An exposed β-strand edge offers a binder backbone hydrogen bonds, but water can supply those just as well. A binder has to pair with the strand while fitting its side chains to the surrounding surface. The site on this Lon proteolytic domain-containing protein posed that problem twice, with two strand edges, a partly hydrophobic helix between them and a charged loop nearby.

Target sequence: MKESAQIAHTVSRAILLEKDPENTFFANSKLHLHVPAGATPKDGPSGCTMITSLLSLATKRLVRKDLAMTGEVTLTGRILPIGGVKEKTIAARRSEVKTIIFPAANRRDFDELADNVKEGLDVYFVDDYSQIYELAFGSNGHSQS

Starting 72-residue minibinder: DDIYFVWLLDPDDPRHVLFSVMFPRDGSPFVLTDADGPIQTFGSLEELRRELERRDPEAARRLIRRIRRFLR

All structures and outcomes here were computed, and none was measured in an experiment.

In the starting model, the binder's first strand paired with target K30, H32 and H34, and its fourth strand with target L67. Its middle strands lay across the target helix running from T49 to L57. Each mutant was built on the best design so far, called the parent, and compared with it.

Introduced into the starting binder, D1P/Y4F was a predicted improvement for binding. At the tip of the first strand, binder D1 had only grazed the target. Proline rested against target F25 and S29 and formed a backbone hydrogen bond with K30, while binder F4 lay against target H32 as tyrosine had. The longer strand pairing may explain the gain, though neither mutation was tested alone. This mutant became the parent.

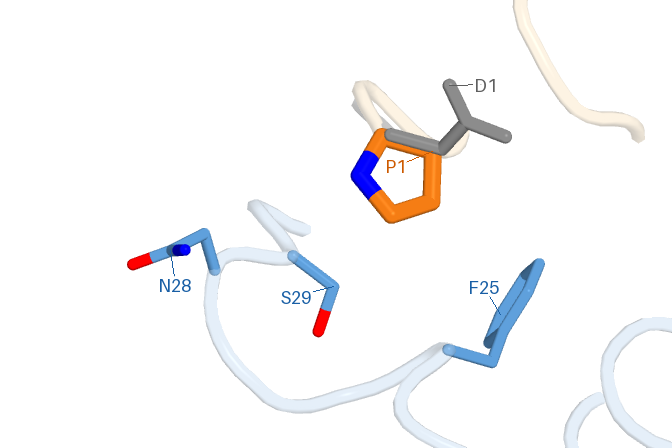
D1P beside target F25, N28 and S29, with the old side chain in gray, the new one in orange and target residues in blue. These views use one predicted model apiece and draw its polar contacts as dashes; some don't hold up in repeat predictions, and the text doesn't count them.

With D2Y/F23D, predicted affinity was severely compromised. Binder D2 had hydrogen-bonded to target H32. In a shifted pose, tyrosine lay against target F25 and S29 instead, and binder P1 lost its new contacts. Binder F23 had scarcely reached target L57, and aspartate found no stable partner. Swapping an aromatic ring for a charge may also have unsettled the binder's own fold.

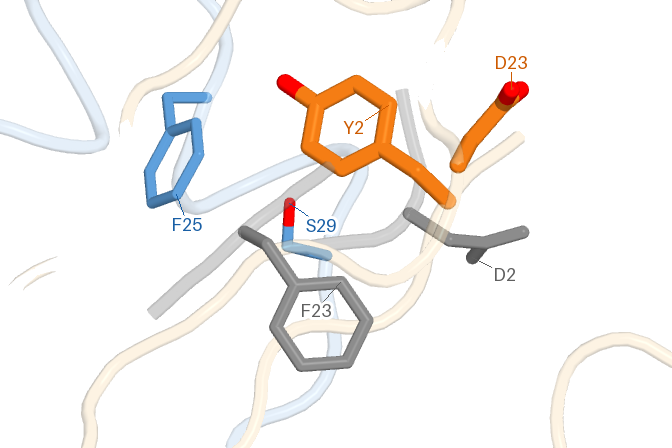
D2Y/F23D with target F25 and S29, the old binder overlaid on the new pose.

The W7H/M22I mutant gave a predicted loss of affinity. At the far end of the first strand, binder W7 had spread over target L33, V35, P41, G44 and P45. Histidine kept the backbone bond to target H34 and touched M1, V35 and P45. On the second strand, binder I22 met target S53, L54 and L57 just as methionine had. A polar ring on a nonpolar patch or a branched residue against the helix could each have been the cost.

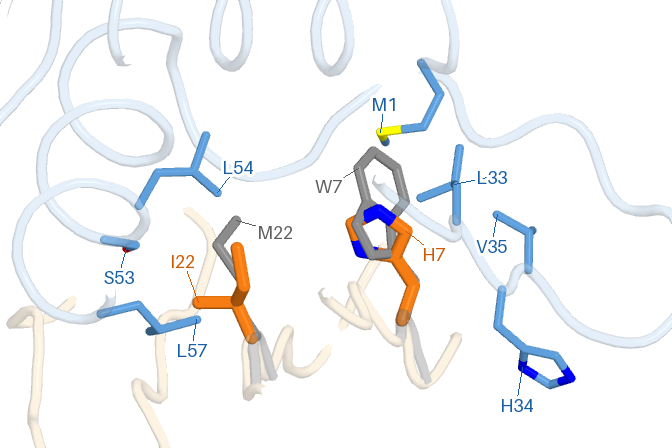
W7H/M22I with target M1, L33, H34, V35, S53, L54 and L57.

After I3Q/F70N, the binder was expected to bind far more weakly than the parent, and no reliable pose emerged. Binder I3 had nestled among target F25, L31 and L54, while F70, on the binder's second helix, had leaned on target H34. Replacing both hydrophobic groups with polar amides plausibly removed support for the strand pairing, but without a pose the blame could not be divided.

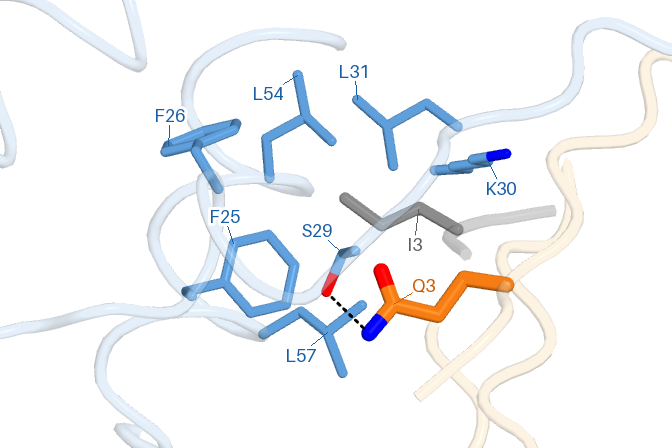
I3Q with target F25, F26, S29, K30, L31, L54 and L57.

I3T/V31I was a neutral change for predicted binding, so the parent stayed. Binder T3 kept the backbone bonds to target K30 and H32 and the contact with L31, but no longer reached F25 or L54. On the third strand, binder I31 covered target S53 and L57 as valine had. Threonine shares isoleucine's strand-friendly β-branching, which may be why it was tolerated.

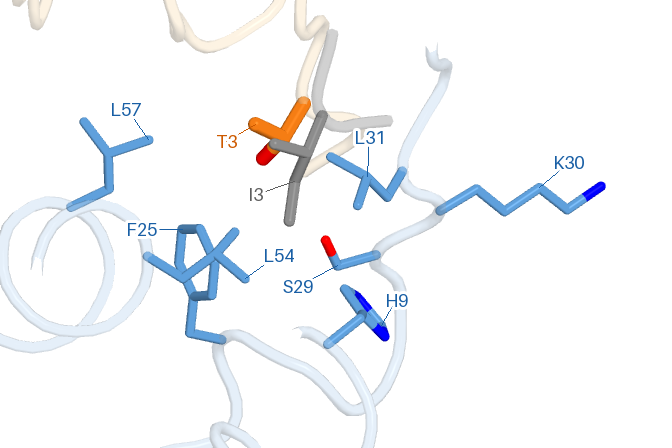
I3T with target H9, F25, S29, K30, L31, L54 and L57.

For A35N/I39G, modelled affinity was reduced. Binder A35, a loop residue, had been at the fringe of target D43, and asparagine added a hydrogen bond to the backbone of target G44. Binder I39, however, had sat among target T49, T52, V63 and M69 while pairing with L67. Glycine gave up nearly all of this, and the vacated space and more flexible strand probably outweighed the new bond.

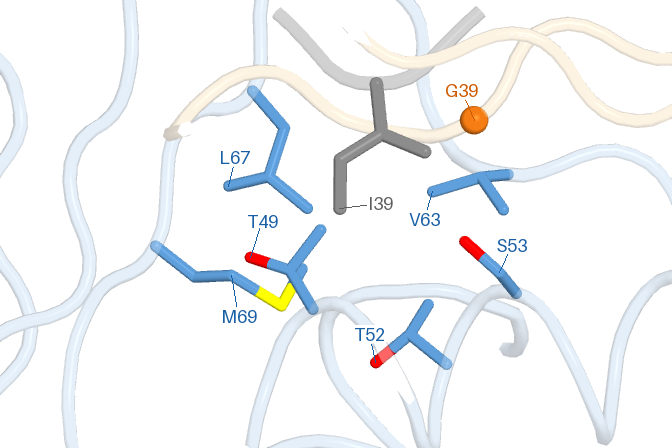
I39G with target T49, T52, S53, V63, L67 and M69.

The H16E/V31P mutant showed a drop in predicted affinity. Binder position 16 traded a hydrogen bond with target D43 for a salt bridge with K42, and neighboring binder V17 lost its backbone bond to target D43. Binder P31 still touched target S53 and L57, but proline lacks the amide hydrogen that strands use for pairing. Either the altered loop or a strained sheet could have been responsible.

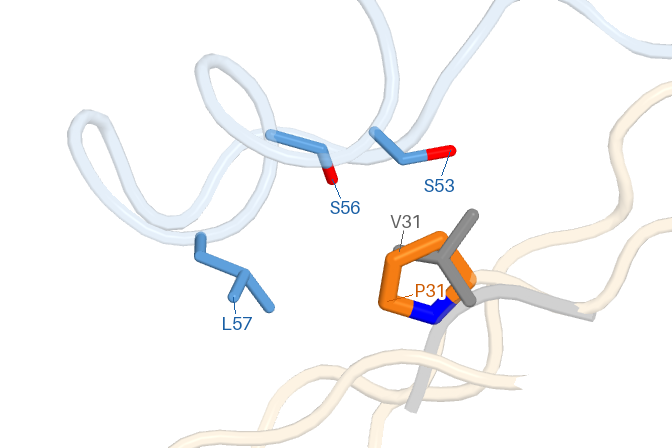
V31P with target S53, S56 and L57.

After F4Y/T41S, the binder showed a computed gain in affinity and became the new parent. Position 4 returned to its original tyrosine, still against target H32. On the fourth strand, binder T41 had hydrogen-bonded to target S56 and touched L62. Serine bonded to the backbone of target V63 instead and contacted both L62 and V63. Since both rings at position 4 made the same contact, the redirected hydroxyl seemed the likelier cause.

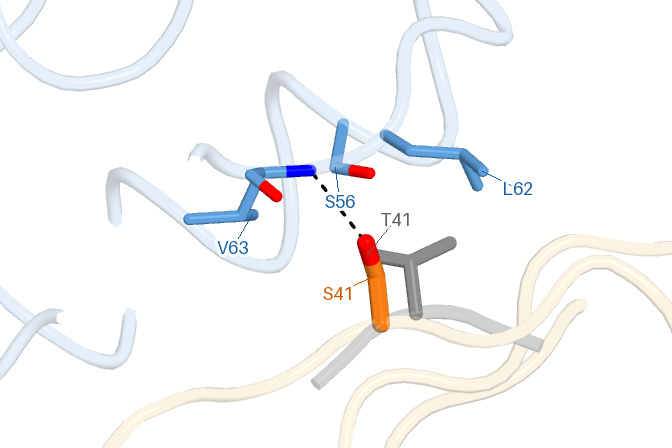
T41S with target S56, L62 and V63.

Introduced into this parent, D2E/F5M/P38V improved predicted binding, and all three mutations were carried forward. Binder E2 kept the hydrogen bond to target H32 and used its extra length to reach K30. Binder M5 retained the strand pairing and phenylalanine's contacts with target L33 and M50, though not P45. Binder V38 stayed on target V97 but left A68. The contacts did not clearly explain the gain, although glutamate near a lysine and valine in place of a strand proline are both chemically favorable.

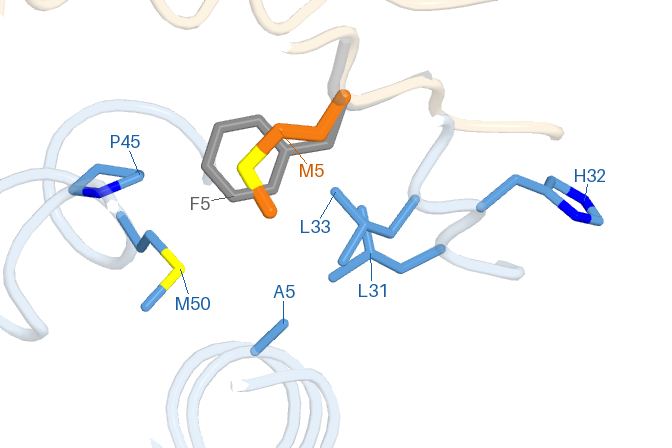
F5M with target A5, L31, H32, L33, P45 and M50.

With G43Y/R66E, predicted affinity was essentially unaltered. Binder G43, in a loop, had only brushed target L62, whereas tyrosine lay against it and hydrogen-bonded to the backbone of K60. On the second helix, binder R66 had bonded to the backbone of target H34 and touched P36. Glutamate bonded to H34 but lost P36. These changes either mattered little or cancelled, and neither was kept.

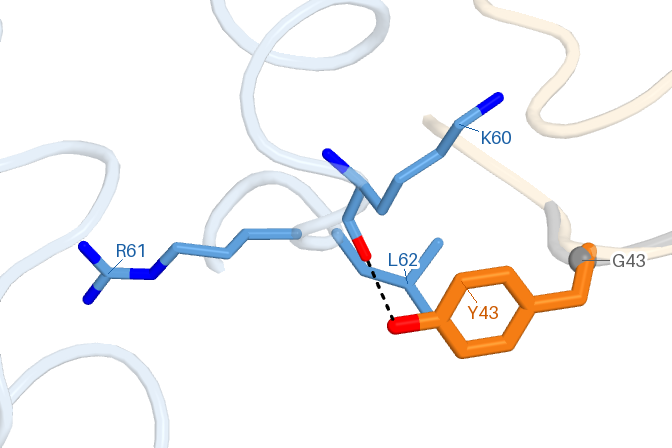
G43Y with target K60, R61 and L62.

The R15E/G43Y mutant came out level with the parent in predicted affinity. Binder R15 had placed a positive charge beside target K42. Glutamate turned this into a salt bridge and preserved the backbone bond, while binder Y43 again met target K60 and L62. A salt bridge on an exposed loop competes with water, which may be why it brought no evident benefit.

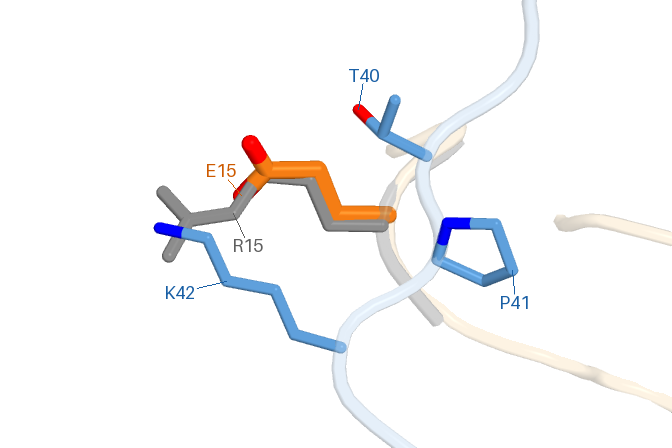
R15E with target T40, P41 and K42.

After W7V/S20T/G43Y, the binder was expected to bind about as well as the parent. Binder V7 kept the backbone bond to target H34 but, of tryptophan's broad footprint, retained only M1 and V35. Binder T20 touched target P45 as serine had, M5 also reached P45, and Y43 repeated its contacts. The large ring appeared dispensable, so lost surface alone was a poor explanation for the earlier W7H/M22I result.

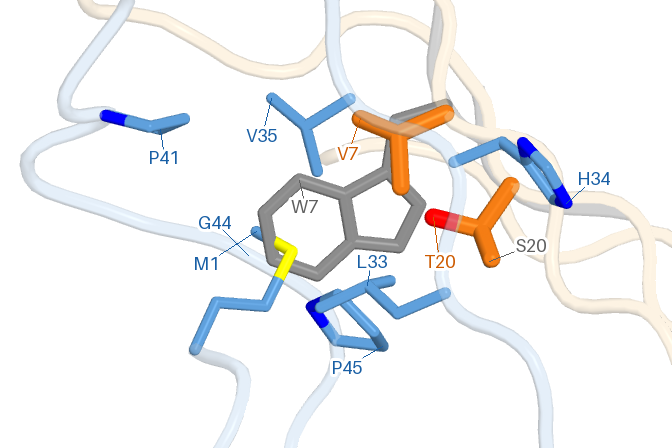
W7V/S20T with target M1, L33, H34, V35, P41, G44 and P45.

I39V/G43Y made no clear difference to predicted binding. Binder V39 preserved the pairing with target L67 and the contacts with T49 and V63, exchanging side-chain contacts with T52 and L67 for M69. Binder Y43 behaved as before. Unlike glycine, valine apparently supplied enough branched, nonpolar bulk for this spot.

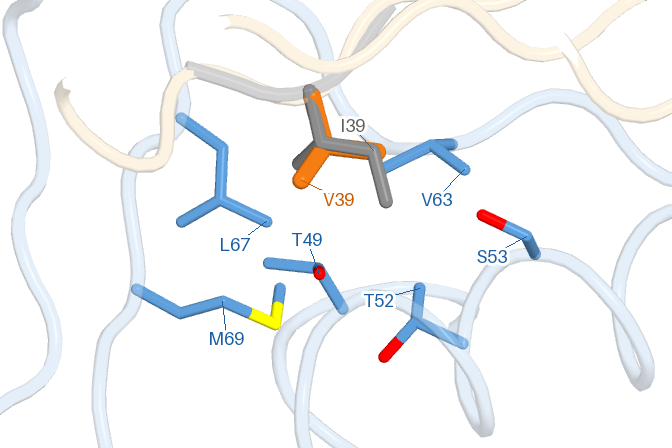
I39V with target T49, T52, S53, V63, L67 and M69.

For I3H/V31H, computed affinity fell sharply. Binder H3 kept the strand pairing and touched target F25, S29, K30, L31 and L57, but lost L54. Binder H31 added a hydrogen bond to target S56 and reached L57, where the parent's valine touched only S53. The broader contacts did not account for the loss. Polar rings may have been costly to bury where β-branched residues had fitted.

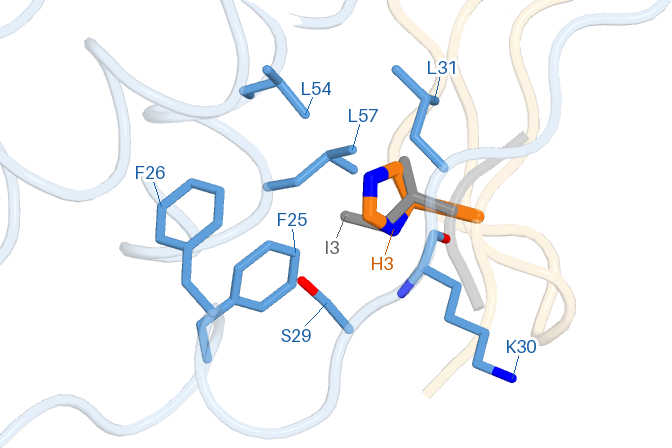
I3H with target F25, F26, S29, K30, L31, L54 and L57.

The E2S/P29E/T33Y mutant lost predicted affinity. Binder S2 still hydrogen-bonded to target H32 but gave up glutamate's packing against K30 and H32. Binder E29 added target S56 and L62 to proline's contact with L57, while neighboring binder S28 lost its backbone bond to target K60. Binder Y33 reached target P45 as well as T49. A loosened loop or a charge beside leucines might have been to blame, but no single cause stood out.

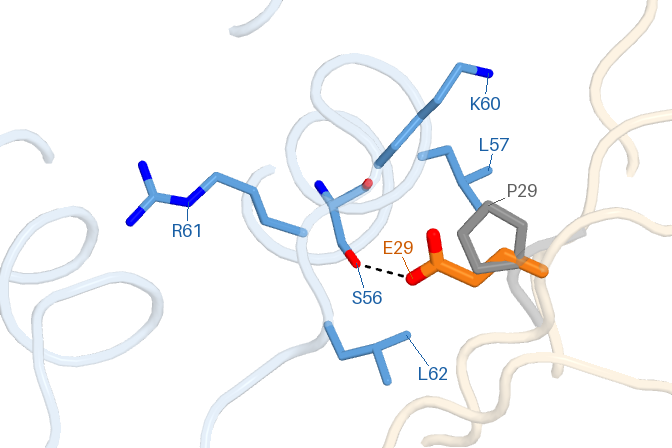
P29E with target S56, L57, K60, R61 and L62.

After W7V/R15E, modelled affinity remained on a par with the parent's. Binder V7 now touched only target M1 while keeping its backbone bond to H34, and binder M5 extended to target M1 and P45. Binder E15 again formed a salt bridge with target K42. Both mutations had now appeared in neutral mutants with different partners, suggesting that neither mattered much.

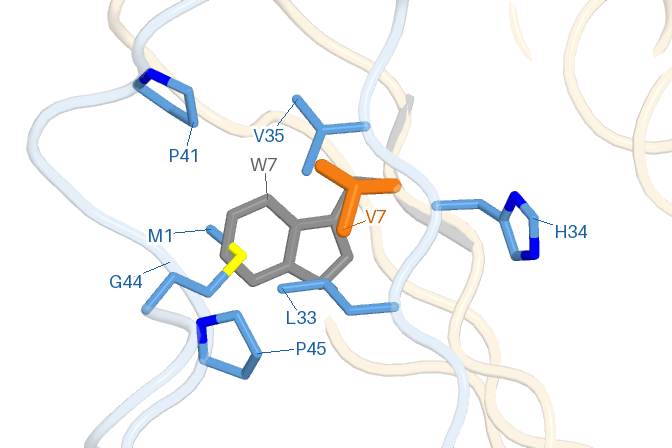
W7V with target M1, L33, H34, V35, P41, G44 and P45.

The best design overall was the parent reached with D2E/F5M/P38V, which differed from the start by D1P/D2E/F5M/P38V/T41S. It had a confidently modelled interface and was predicted to bind far better than the starting binder.

Final sequence: PEIYMVWLLDPDDPRHVLFSVMFPRDGSPFVLTDADGVIQSFGSLEELRRELERRDPEAARRLIRRIRRFLR

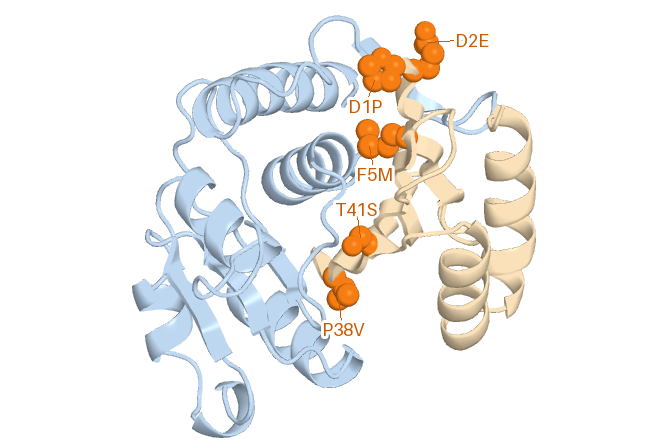
The final complex, with the target in pale blue, the binder in pale orange and side chains that differ from the start as orange spheres.

For this target, the predictions favored backbone pairing at both edges: binder positions 1, 3, 5 and 7 along target K30 to H34, and positions 37 and 39 along target M69 and L67. Branched side chains supported that pairing, with isoleucine or threonine at binder position 3 and isoleucine or valine at 39. Against the target helix, they favored methionine at binder position 22 and valine or isoleucine at 31. The gains came with binder P1 beside target F25, E2 by K30 and H32, M5 over L33 and M50, V38 on V97 and a small hydroxyl at 41 bonding to the V63 backbone, although each arrived alongside other mutations.

Binder position 7 accepted tryptophan or valine, and neither a salt bridge from 15 nor a tyrosine at 43 brought a predicted gain. The changes to be wary of, all seen in combinations, were glutamine or histidine at binder position 3, proline or histidine at 31, glycine at 39, and polar replacements for binder F23 or F70. The models favored intact strands with well-fitted, mostly nonpolar side chains over simply adding contacts.